# Designing a minibinder for the carbon storage regulator

A phenylalanine in a loop of the carbon storage regulator from Zooshikella lies against the first and last helices of our 94-residue binder. The surrounding site combines strands and loops with several arginines.

Target: MLILGRQVGQSLRVGDFRLILRGRNPKDAEITLVYGHRVRIMTVAYTLAFKLGKSITITPYSHRGNEFINERAMNQVNFHIRAPRDVPVIRDEVEAVRSQQST

Starting binder: MSFREVLKKIANVLYNMLDSDSEEEYESLKSELRELVEELISRFGGSYGRIVRRVKRRAREVLRASYEDFLYHSSGASENIQNLIEYLEDVLSQ

Modelled complex:
Amino acid sequence: MLILGRQVGQSLRVGDFRLILRGRNPKDAEITLVYGHRVRIMTVAYTLAFKLGKSITITPYSHRGNEFINERAMNQVNFHIRAPRDVPVIRDEVEAVRSQQST
Amino acid sequence: MSFREVLKKIANVLYNMLDSDSEEEYESLKSELRELVEELISRFGGSYGRIVRRVKRRAREVLRASYEDFLYHSSGASENIQNLIEYLEDVLSQ
């Protein structure tokens, strides 16, 4: 299992999916999923796993402690990524998904 | 700094490590982690010996991992970072 922190505005790639962290709220995170030319905007609750395709499971986590929260932790979501060994997990720089929208 | 403040600083470094975007940043954070753990051992190894020994042992596992290890999910490097974070959160919640 790989655990990767992302700041709001950053993204990661897991297999053929790209996940962009758009925002974080107290109980959930807002993400954009990109797969090929398809784009989906969704809200994912912390501690609840969601699947990407058949073999990828991601669970979002936020910090638990209030007393040691720094600026970085306040804007960070830690993604617990369970995927087969042959599925690459790669950090991407934040790139605008210009004009691409999904309804 | 108090015992709790040192633990909080360690936890914050570990959070930053999970978000590292370069080898330079990752190695700089490892250096900071090493310094904080050495301070923890030196100042609190007697008073809080059990906690300090646990942090020392787990931090050694974290410090052993290269940035290359951290990037590959089969290494366990990122899990070691998260496990130490969770331990520290539990200690700090007491």
């Amino acid at each position: 299992m790989l655990i990767l922190g992302r700041q709001v505005g950053q993204s990661l790639r897991v297999g053929d999916f790209r996940l962009i962290l758009r925002g974080r709220n107290p109980k959930d995170a807002e993400i954009t999923l990109v797969y090929g030319h398809r784009v989906r905007i969704m809200t994912v609750a912390y501690t609840l796993a969601f699947k990407l395709g058949k073999s990828i499971t991601i669970t979002p986590y936020s910090h638990r402690g209030n007393e040691f929260i720094n600026e970085r932790a306040m804007n960070q979501v830690n993604f617990h990524i369970r995927a087969p060994r042959d599925v690459p997990v790669i950090r991407d720089e934040v790139e605008a998904v210009r004009s691409q929208q999904s309804t | 700094m108090s015992f709790r403040e040192v633990l909080k600083k360690i936890a914050n470094v570990l959070y930053n490590m999970l978000d590292s975007d370069s080898e330079e940043e990752y190695e700089s954070l490892k250096s900071e982690l090493r310094e904080l753990v050495e301070e923890l051992i030196s100042r609190f190894g007697g008073s809080y010996g059990r906690i300090v020994r646990r942090v020392k042992r787990r931090a050694r596992e974290v410090l052993r991992a290269s940035y290359e290890d951290f990037l590959y999910h089969s290494s366990g490097a990122s899990e070691n970072i998260q496990n130490l974070i969770e331990y520290l959160e539990d200690v700090l919640s007491q």

All structures and binding outcomes here are computed, not measured. Each mutant carries substitutions in the binder and is compared with the template, the best design so far. The template stays the same unless a replacement is stated.

## The last helix and the target's Arg64

Does Glu89 to Arg hurt or help predicted binding?

Result: It hurts. Glu89 packs against the target's Arg64 and forms a salt bridge with it. Arginine finds the target's Glu67 and Phe68, but puts positive charge beside Arg64, which also loses its bridge to the binder's Asp90. Repulsion probably outweighs the new pairing.

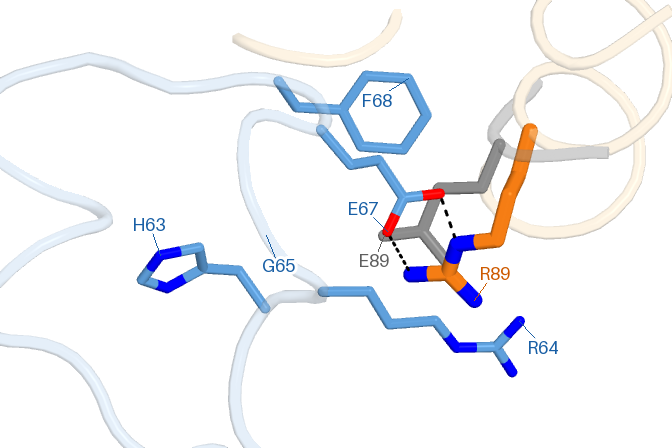
Glu89 to Arg near the target's Arg64, Glu67 and Phe68, with the old side chain gray, the new one orange and target residues blue. Dashes in these pictures mark polar contacts in a single prediction; the description keeps to bonds found in a majority of the models.

## The first helix and its neighbors

Would you keep or drop Ser20 to Lys?

Result: Either way; predicted binding doesn't shift. This loop residue hydrogen-bonds to the target's Arg91 through its backbone, which lysine can do too. Its charge near the target's Arg72, and the loss of the bridge from binder Asp19 to target Arg6, carry no evident cost.

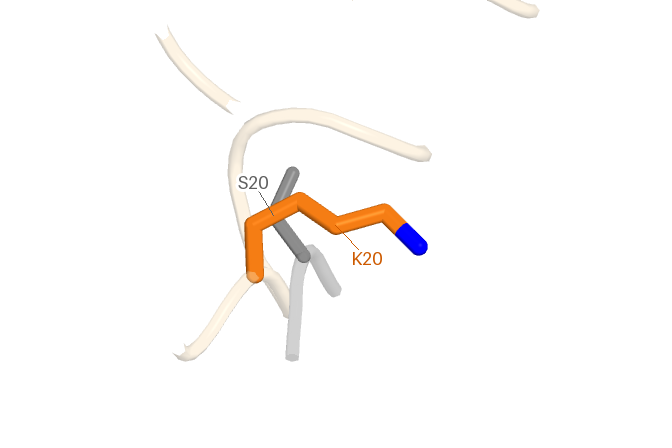
Ser20 to Lys, with no target residue close enough to be drawn.

Is Leu18 to Ile with Glu25 to Gln predicted to bind less well than the template?

Result: Yes, less well. Like leucine, isoleucine packs on the target's Ile3 and makes a backbone hydrogen bond with its Gly5. Neutral Gln25, in the second helix, gives up the salt bridge to the target's Arg72. Either the altered shape or the missing charge could be responsible.

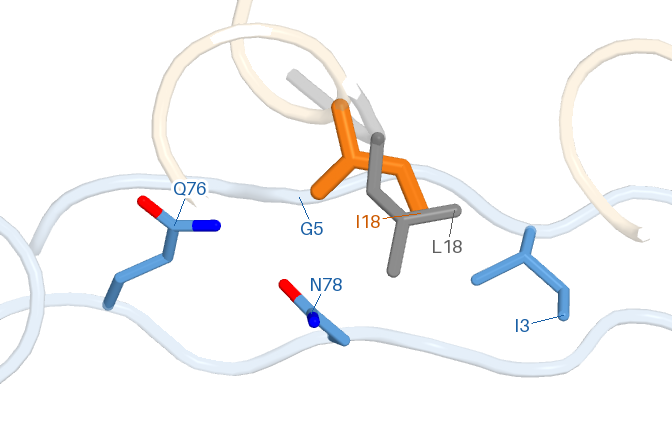
Leu18 to Ile beside the target's Ile3, Gly5, Gln76 and Asn78.

Up, down or flat: where does Leu18 to Asn send predicted binding?

Result: Far down. The mutant has no reliable placement on the target, so its contacts cannot be read. Asparagine is close to leucine in size but polar, suggesting that the spot against the target's Ile3 needs a hydrophobic partner.

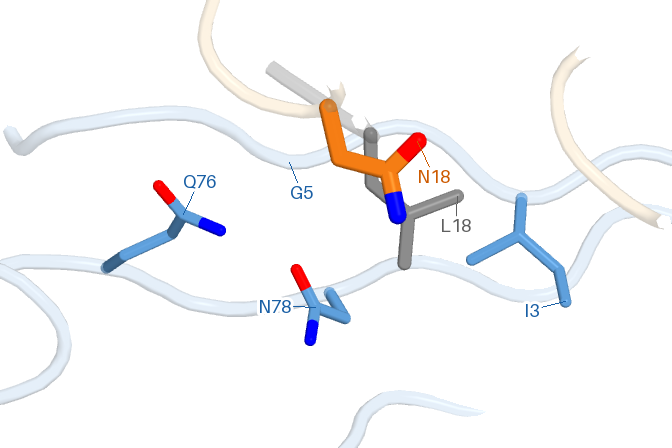
Leu18 to Asn beside the target's Ile3 and Gly5.

Is Lys8 to Met expected to hurt or help binding?

Result: Neither. Both side chains rest on the target's Phe68. Methionine presumably stands in for the hydrocarbon part of lysine, and the charge appears dispensable.

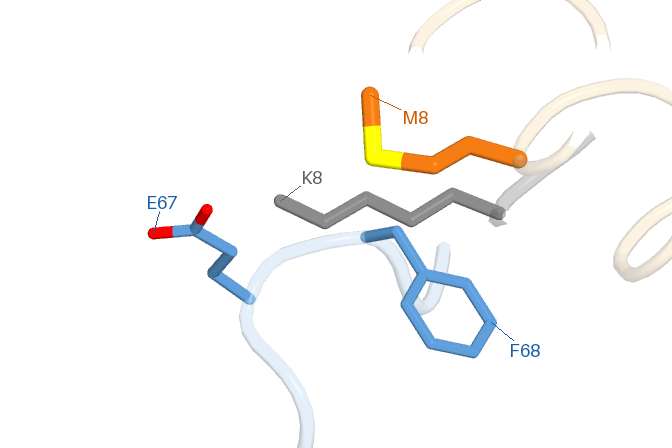
Lys8 to Met near the target's Glu67 and Phe68.

Is Leu18 to Phe one to keep or to drop?

Result: Drop it; predicted binding suffers badly, and the binding geometry becomes uncertain. Hydrophobicity alone is evidently not enough. A bulky ring may not fit against the target's Ile3 while the backbone stays close enough to bond with its Gly5.

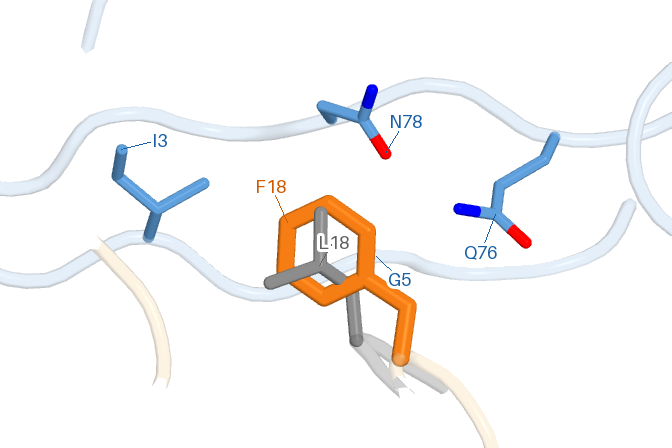
Leu18 to Phe beside the target's Ile3, Gly5 and Asn78.

Does Asn12 to His with Leu18 to Ile weaken predicted binding?

Result: Yes, it weakens it. In the template, Asn12 hydrogen-bonds to the backbone of the target's Phe68 and touches its Asn70. No dependable complex emerges to show what histidine does. Ile18 has now appeared in two weaker mutants, but never alone, so its share is unknown.

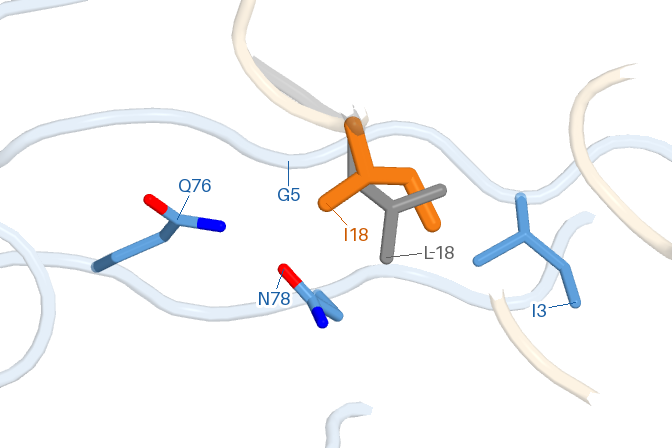
Leu18 to Ile, from the mutant that also has His12, near the target's Ile3 and Gly5.

Does Ser20 to Thr move predicted binding up, down or not at all?

Result: Not at all. The backbone bond to the target's Arg91 disappears, and threonine only grazes that residue and the target's Arg6 and Arg72. Binder Asp19 again loses its bridge to Arg6. Neither lost contact seems essential.

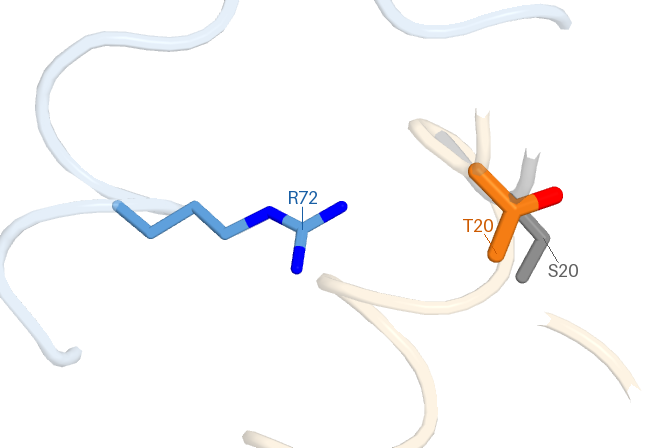
Ser20 to Thr near the target's Arg72.

Does Leu18 to Val with Glu25 to Arg hurt or help in the prediction?

Result: It hurts, and the mutant cannot be placed with confidence. Shorter valine may reach the target's Ile3 poorly, while Arg25 could repel the target's Arg72, formerly its salt-bridge partner. The effects cannot be separated.

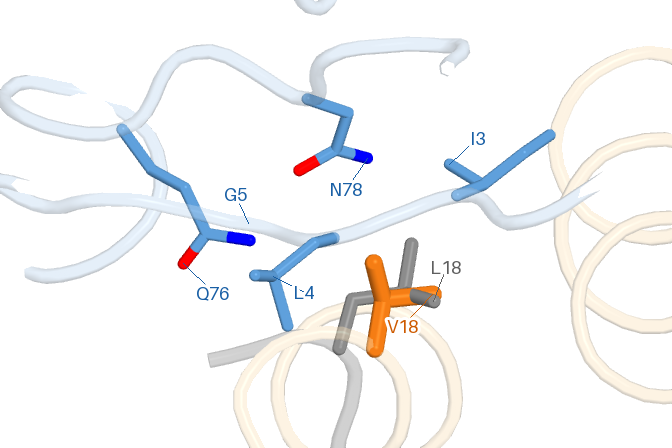
Leu18 to Val beside the target's Ile3, Leu4 and Gly5.

Would you keep or drop Lys8 to Arg?

Result: Either way; computed binding holds steady. Arginine trades packing on the target's Phe68 for a salt bridge with its Glu67, and binder Tyr15 gains a hydrogen bond to the backbone of target His63. New polar contacts need not pay, perhaps because water already satisfies these groups well.

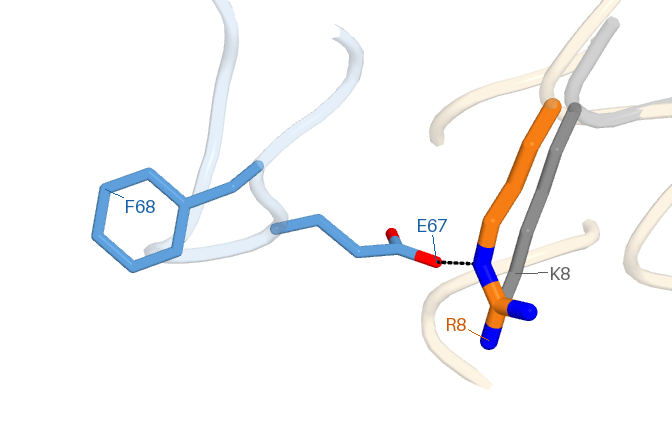
Lys8 to Arg near the target's Glu67 and Phe68.

## The fourth helix, the following loop and the last helix

Is Leu71 to His expected to bind less well than the template?

Result: No, just as well. Leucine, in the fourth helix, only brushes the target's Leu2, Val89 and Arg91. Histidine packs against Arg91 and hydrogen-bonds to it. The contacts don't explain why this brings no gain.

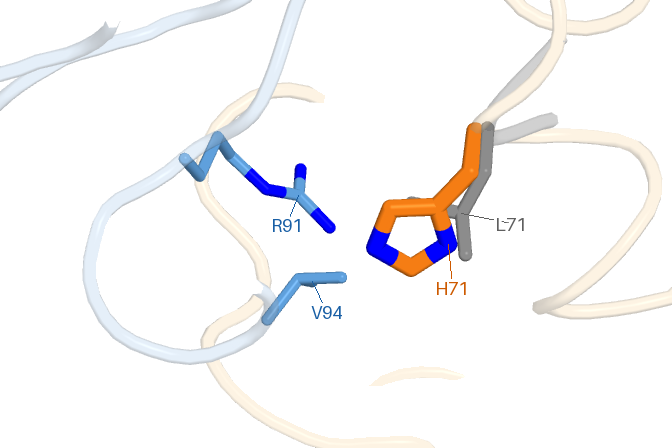
Leu71 to His near the target's Arg91 and Val94.

Up, down or flat: what is predicted for Glu79 to Arg with Glu89 to Arg?

Result: Far down, with no trustworthy arrangement of the complex. Glu79 had packed on the target's Met1, and Glu89 had paired with its Arg64. Arg89 alone is already unfavorable, and a second charge reversal facing this arginine-rich site plausibly deepens the loss.

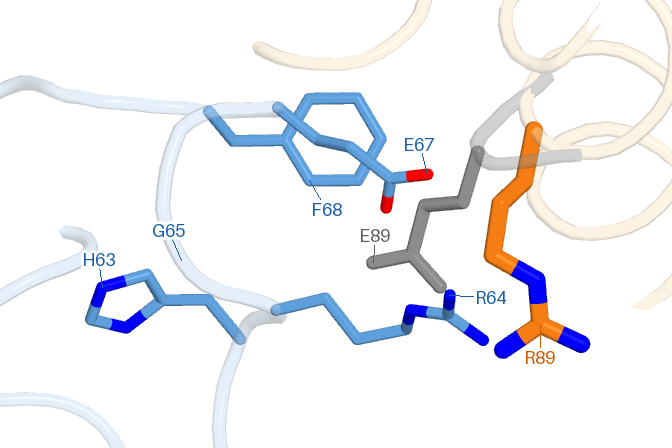
Glu89 to Arg, from the mutant that also has Arg79, near the target's Arg64, Glu67 and Phe68.

Does His73 to Arg hurt or help modelled binding?

Result: It helps, and this mutant becomes the template. Histidine, in the loop before the last helix, rests on the target's Leu2 and Arg85. Arginine keeps Leu2, adds the target's Val89 and hydrogen-bonds to the backbone of its Pro84 and Val87. A long side chain tipped with hydrogen-bond donors seems well suited to reaching those carbonyl oxygens.

Elsewhere, binder Tyr67 gains a hydrogen bond to target Arg91, and binder Tyr15 engages the target's Asn78 and His63 backbone.

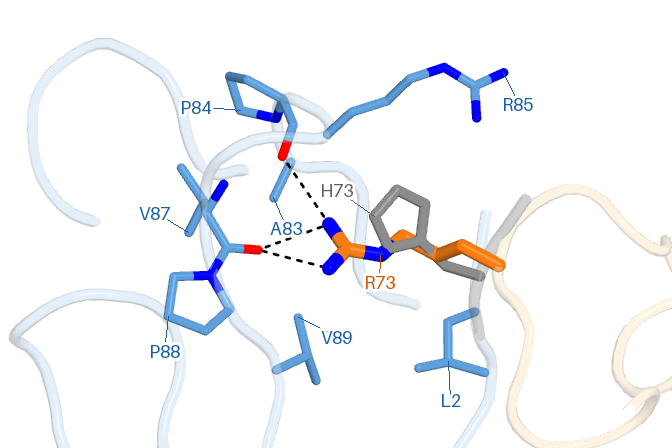
His73 to Arg among the target's Leu2, Pro84, Arg85, Val87 and Val89.

Would you keep or drop Gln82 to His?

Result: Keep it; predicted binding improves greatly, and the new template has both Arg73 and His82. Glutamine, in the last helix, packs on the target's Ile3 and His80. Histidine retains both, adds the target's Tyr61 and hydrogen-bonds to His80. A flat, polar ring probably suits this aromatic patch because it can pack and bond at once.

Along the same helix, Glu79 now touches target Ile3, and Glu86 forms a salt bridge with target Arg64.

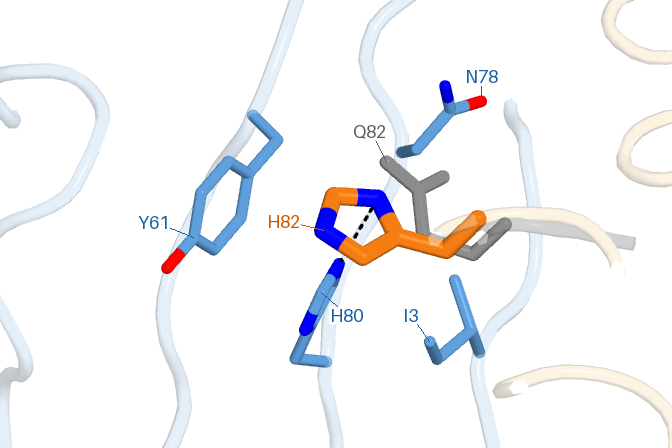
Gln82 to His among the target's Ile3, Tyr61, Asn78 and His80.

## Around the target's Arg72 and Arg91

Is Asn16 to Thr with Tyr72 to His predicted to bind less well than the template?

Result: No, it is predicted to bind better, and both substitutions join the template. Thr16 packs on the target's Arg72, as asparagine did. The binder's Tyr72 scarcely reached target Arg85, and histidine there has no lasting contact.

Binder Tyr15 and Glu86 gain hydrogen bonds involving backbone, with target Gln76 and Arg64 respectively, while binder Lys8 leaves target Phe68. A subtle reseating may explain the gain, but neither substitution can take the credit alone.

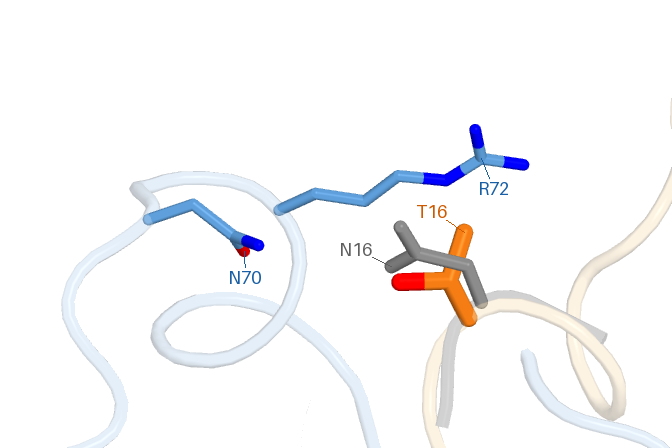
Asn16 to Thr near the target's Asn70 and Arg72.

Up, down or flat: how does Ser20 to Val with Tyr67 to Phe affect predicted binding?

Result: Down. Valine preserves the backbone bond to the target's Arg91, but phenylalanine lacks the hydroxyl with which Tyr67 bonded to that arginine. Binder Tyr15 also loses its hold on the target's Ser62 and Asn78. Since position 20 tolerated earlier substitutions, the hydroxyl is the likelier cause, though it is not tested alone.

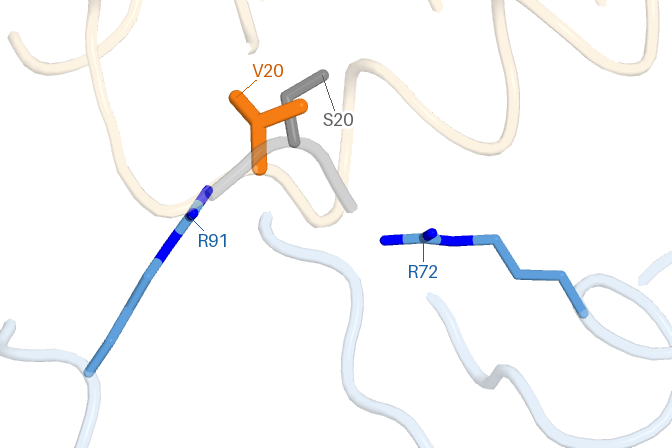
Ser20 to Val near the target's Arg72 and Arg91.

Does Leu71 to Val with Glu89 to Asp hurt or help predicted binding?

Result: It hurts badly. In this template, Glu89 also packs on the target's Phe68 and hydrogen-bonds to the backbone of its Arg64. Shorter aspartate keeps the Arg64 salt bridge but loses both extras. Val71, like leucine, hardly meets the target, yet binder Phe70 comes off target Leu4. Reach at position 89 may matter as well as charge, although valine could also disturb its own helix.

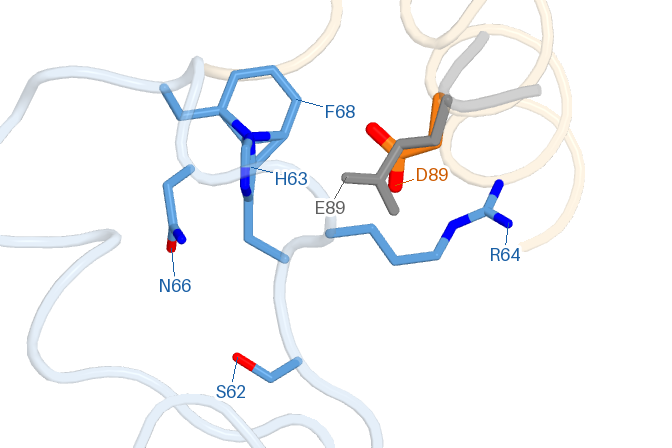
Glu89 to Asp near the target's His63, Arg64 and Phe68.

## Along the first helix

Would you keep or drop Lys8 to Ala?

Result: Either way; predicted binding is about the same. Lys8 now forms a salt bridge with the target's Glu67, and alanine exchanges this for packing on its Phe68. Binder Asn12 gains contact with target Asn70, while binder Tyr15 loses some hydrogen bonds. Position 8 appears to need neither length nor charge.

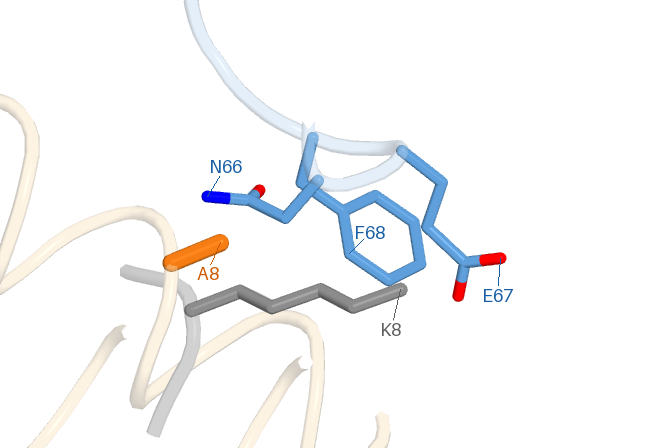
Lys8 to Ala near the target's Glu67 and Phe68.

Is Asp19 to Thr expected to bind less well than the template?

Result: No, just as well. Threonine still packs on the target's Gly5 and Gln76, and hydrogen-bonds to its Arg72 in place of a salt bridge. The bond to target Gln7 goes, as does the bridge from binder Glu25 to Arg72, while binder Asp21 pairs with target Arg91. A small polar side chain seems sufficient here.

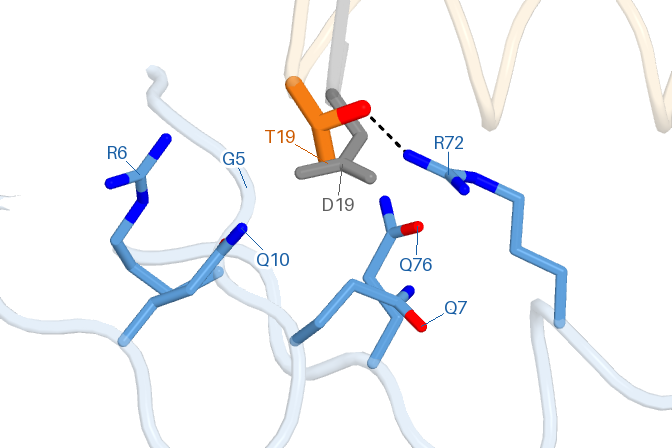
Asp19 to Thr near the target's Gly5, Gln7, Arg72 and Gln76.

## What this target wants

The best design carries Asn16 to Thr, Tyr72 to His, His73 to Arg and Gln82 to His. It is predicted to bind far better than the starting binder, with a confidently modelled interface.

Final binder: MSFREVLKKIANVLYTMLDSDSEEEYESLKSELRELVEELISRFGGSYGRIVRRVKRRAREVLRASYEDFLHRSSGASENIHNLIEYLEDVLSQ

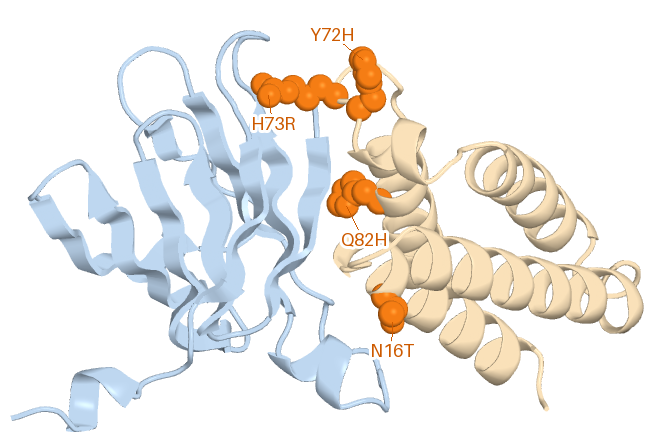
The final complex, with the target pale blue, the binder pale orange and side chains that differ from the start as orange spheres.

The predictions favor leucine at binder position 18 against the target's Ile3, histidine at 82 beside its Tyr61 and His80, and arginine at 73 reaching the backbone of its Pro84 and Val87. They also favor glutamate at 89, with Glu86 and Asp90 joining it around target Arg64. Thr16 and His72 are supported only as a pair, and the Tyr67 hydroxyl is probably worth keeping. Binder Tyr15 makes broad contacts but is never substituted, so its importance is inferred.

Binder positions 8, 19 and 20 tolerate the single substitutions tried, as 71 does histidine. The predictions argue against a polar or bulky aromatic residue at 18, against positive charge facing the target's Arg64 and, less certainly, against shortening Glu89.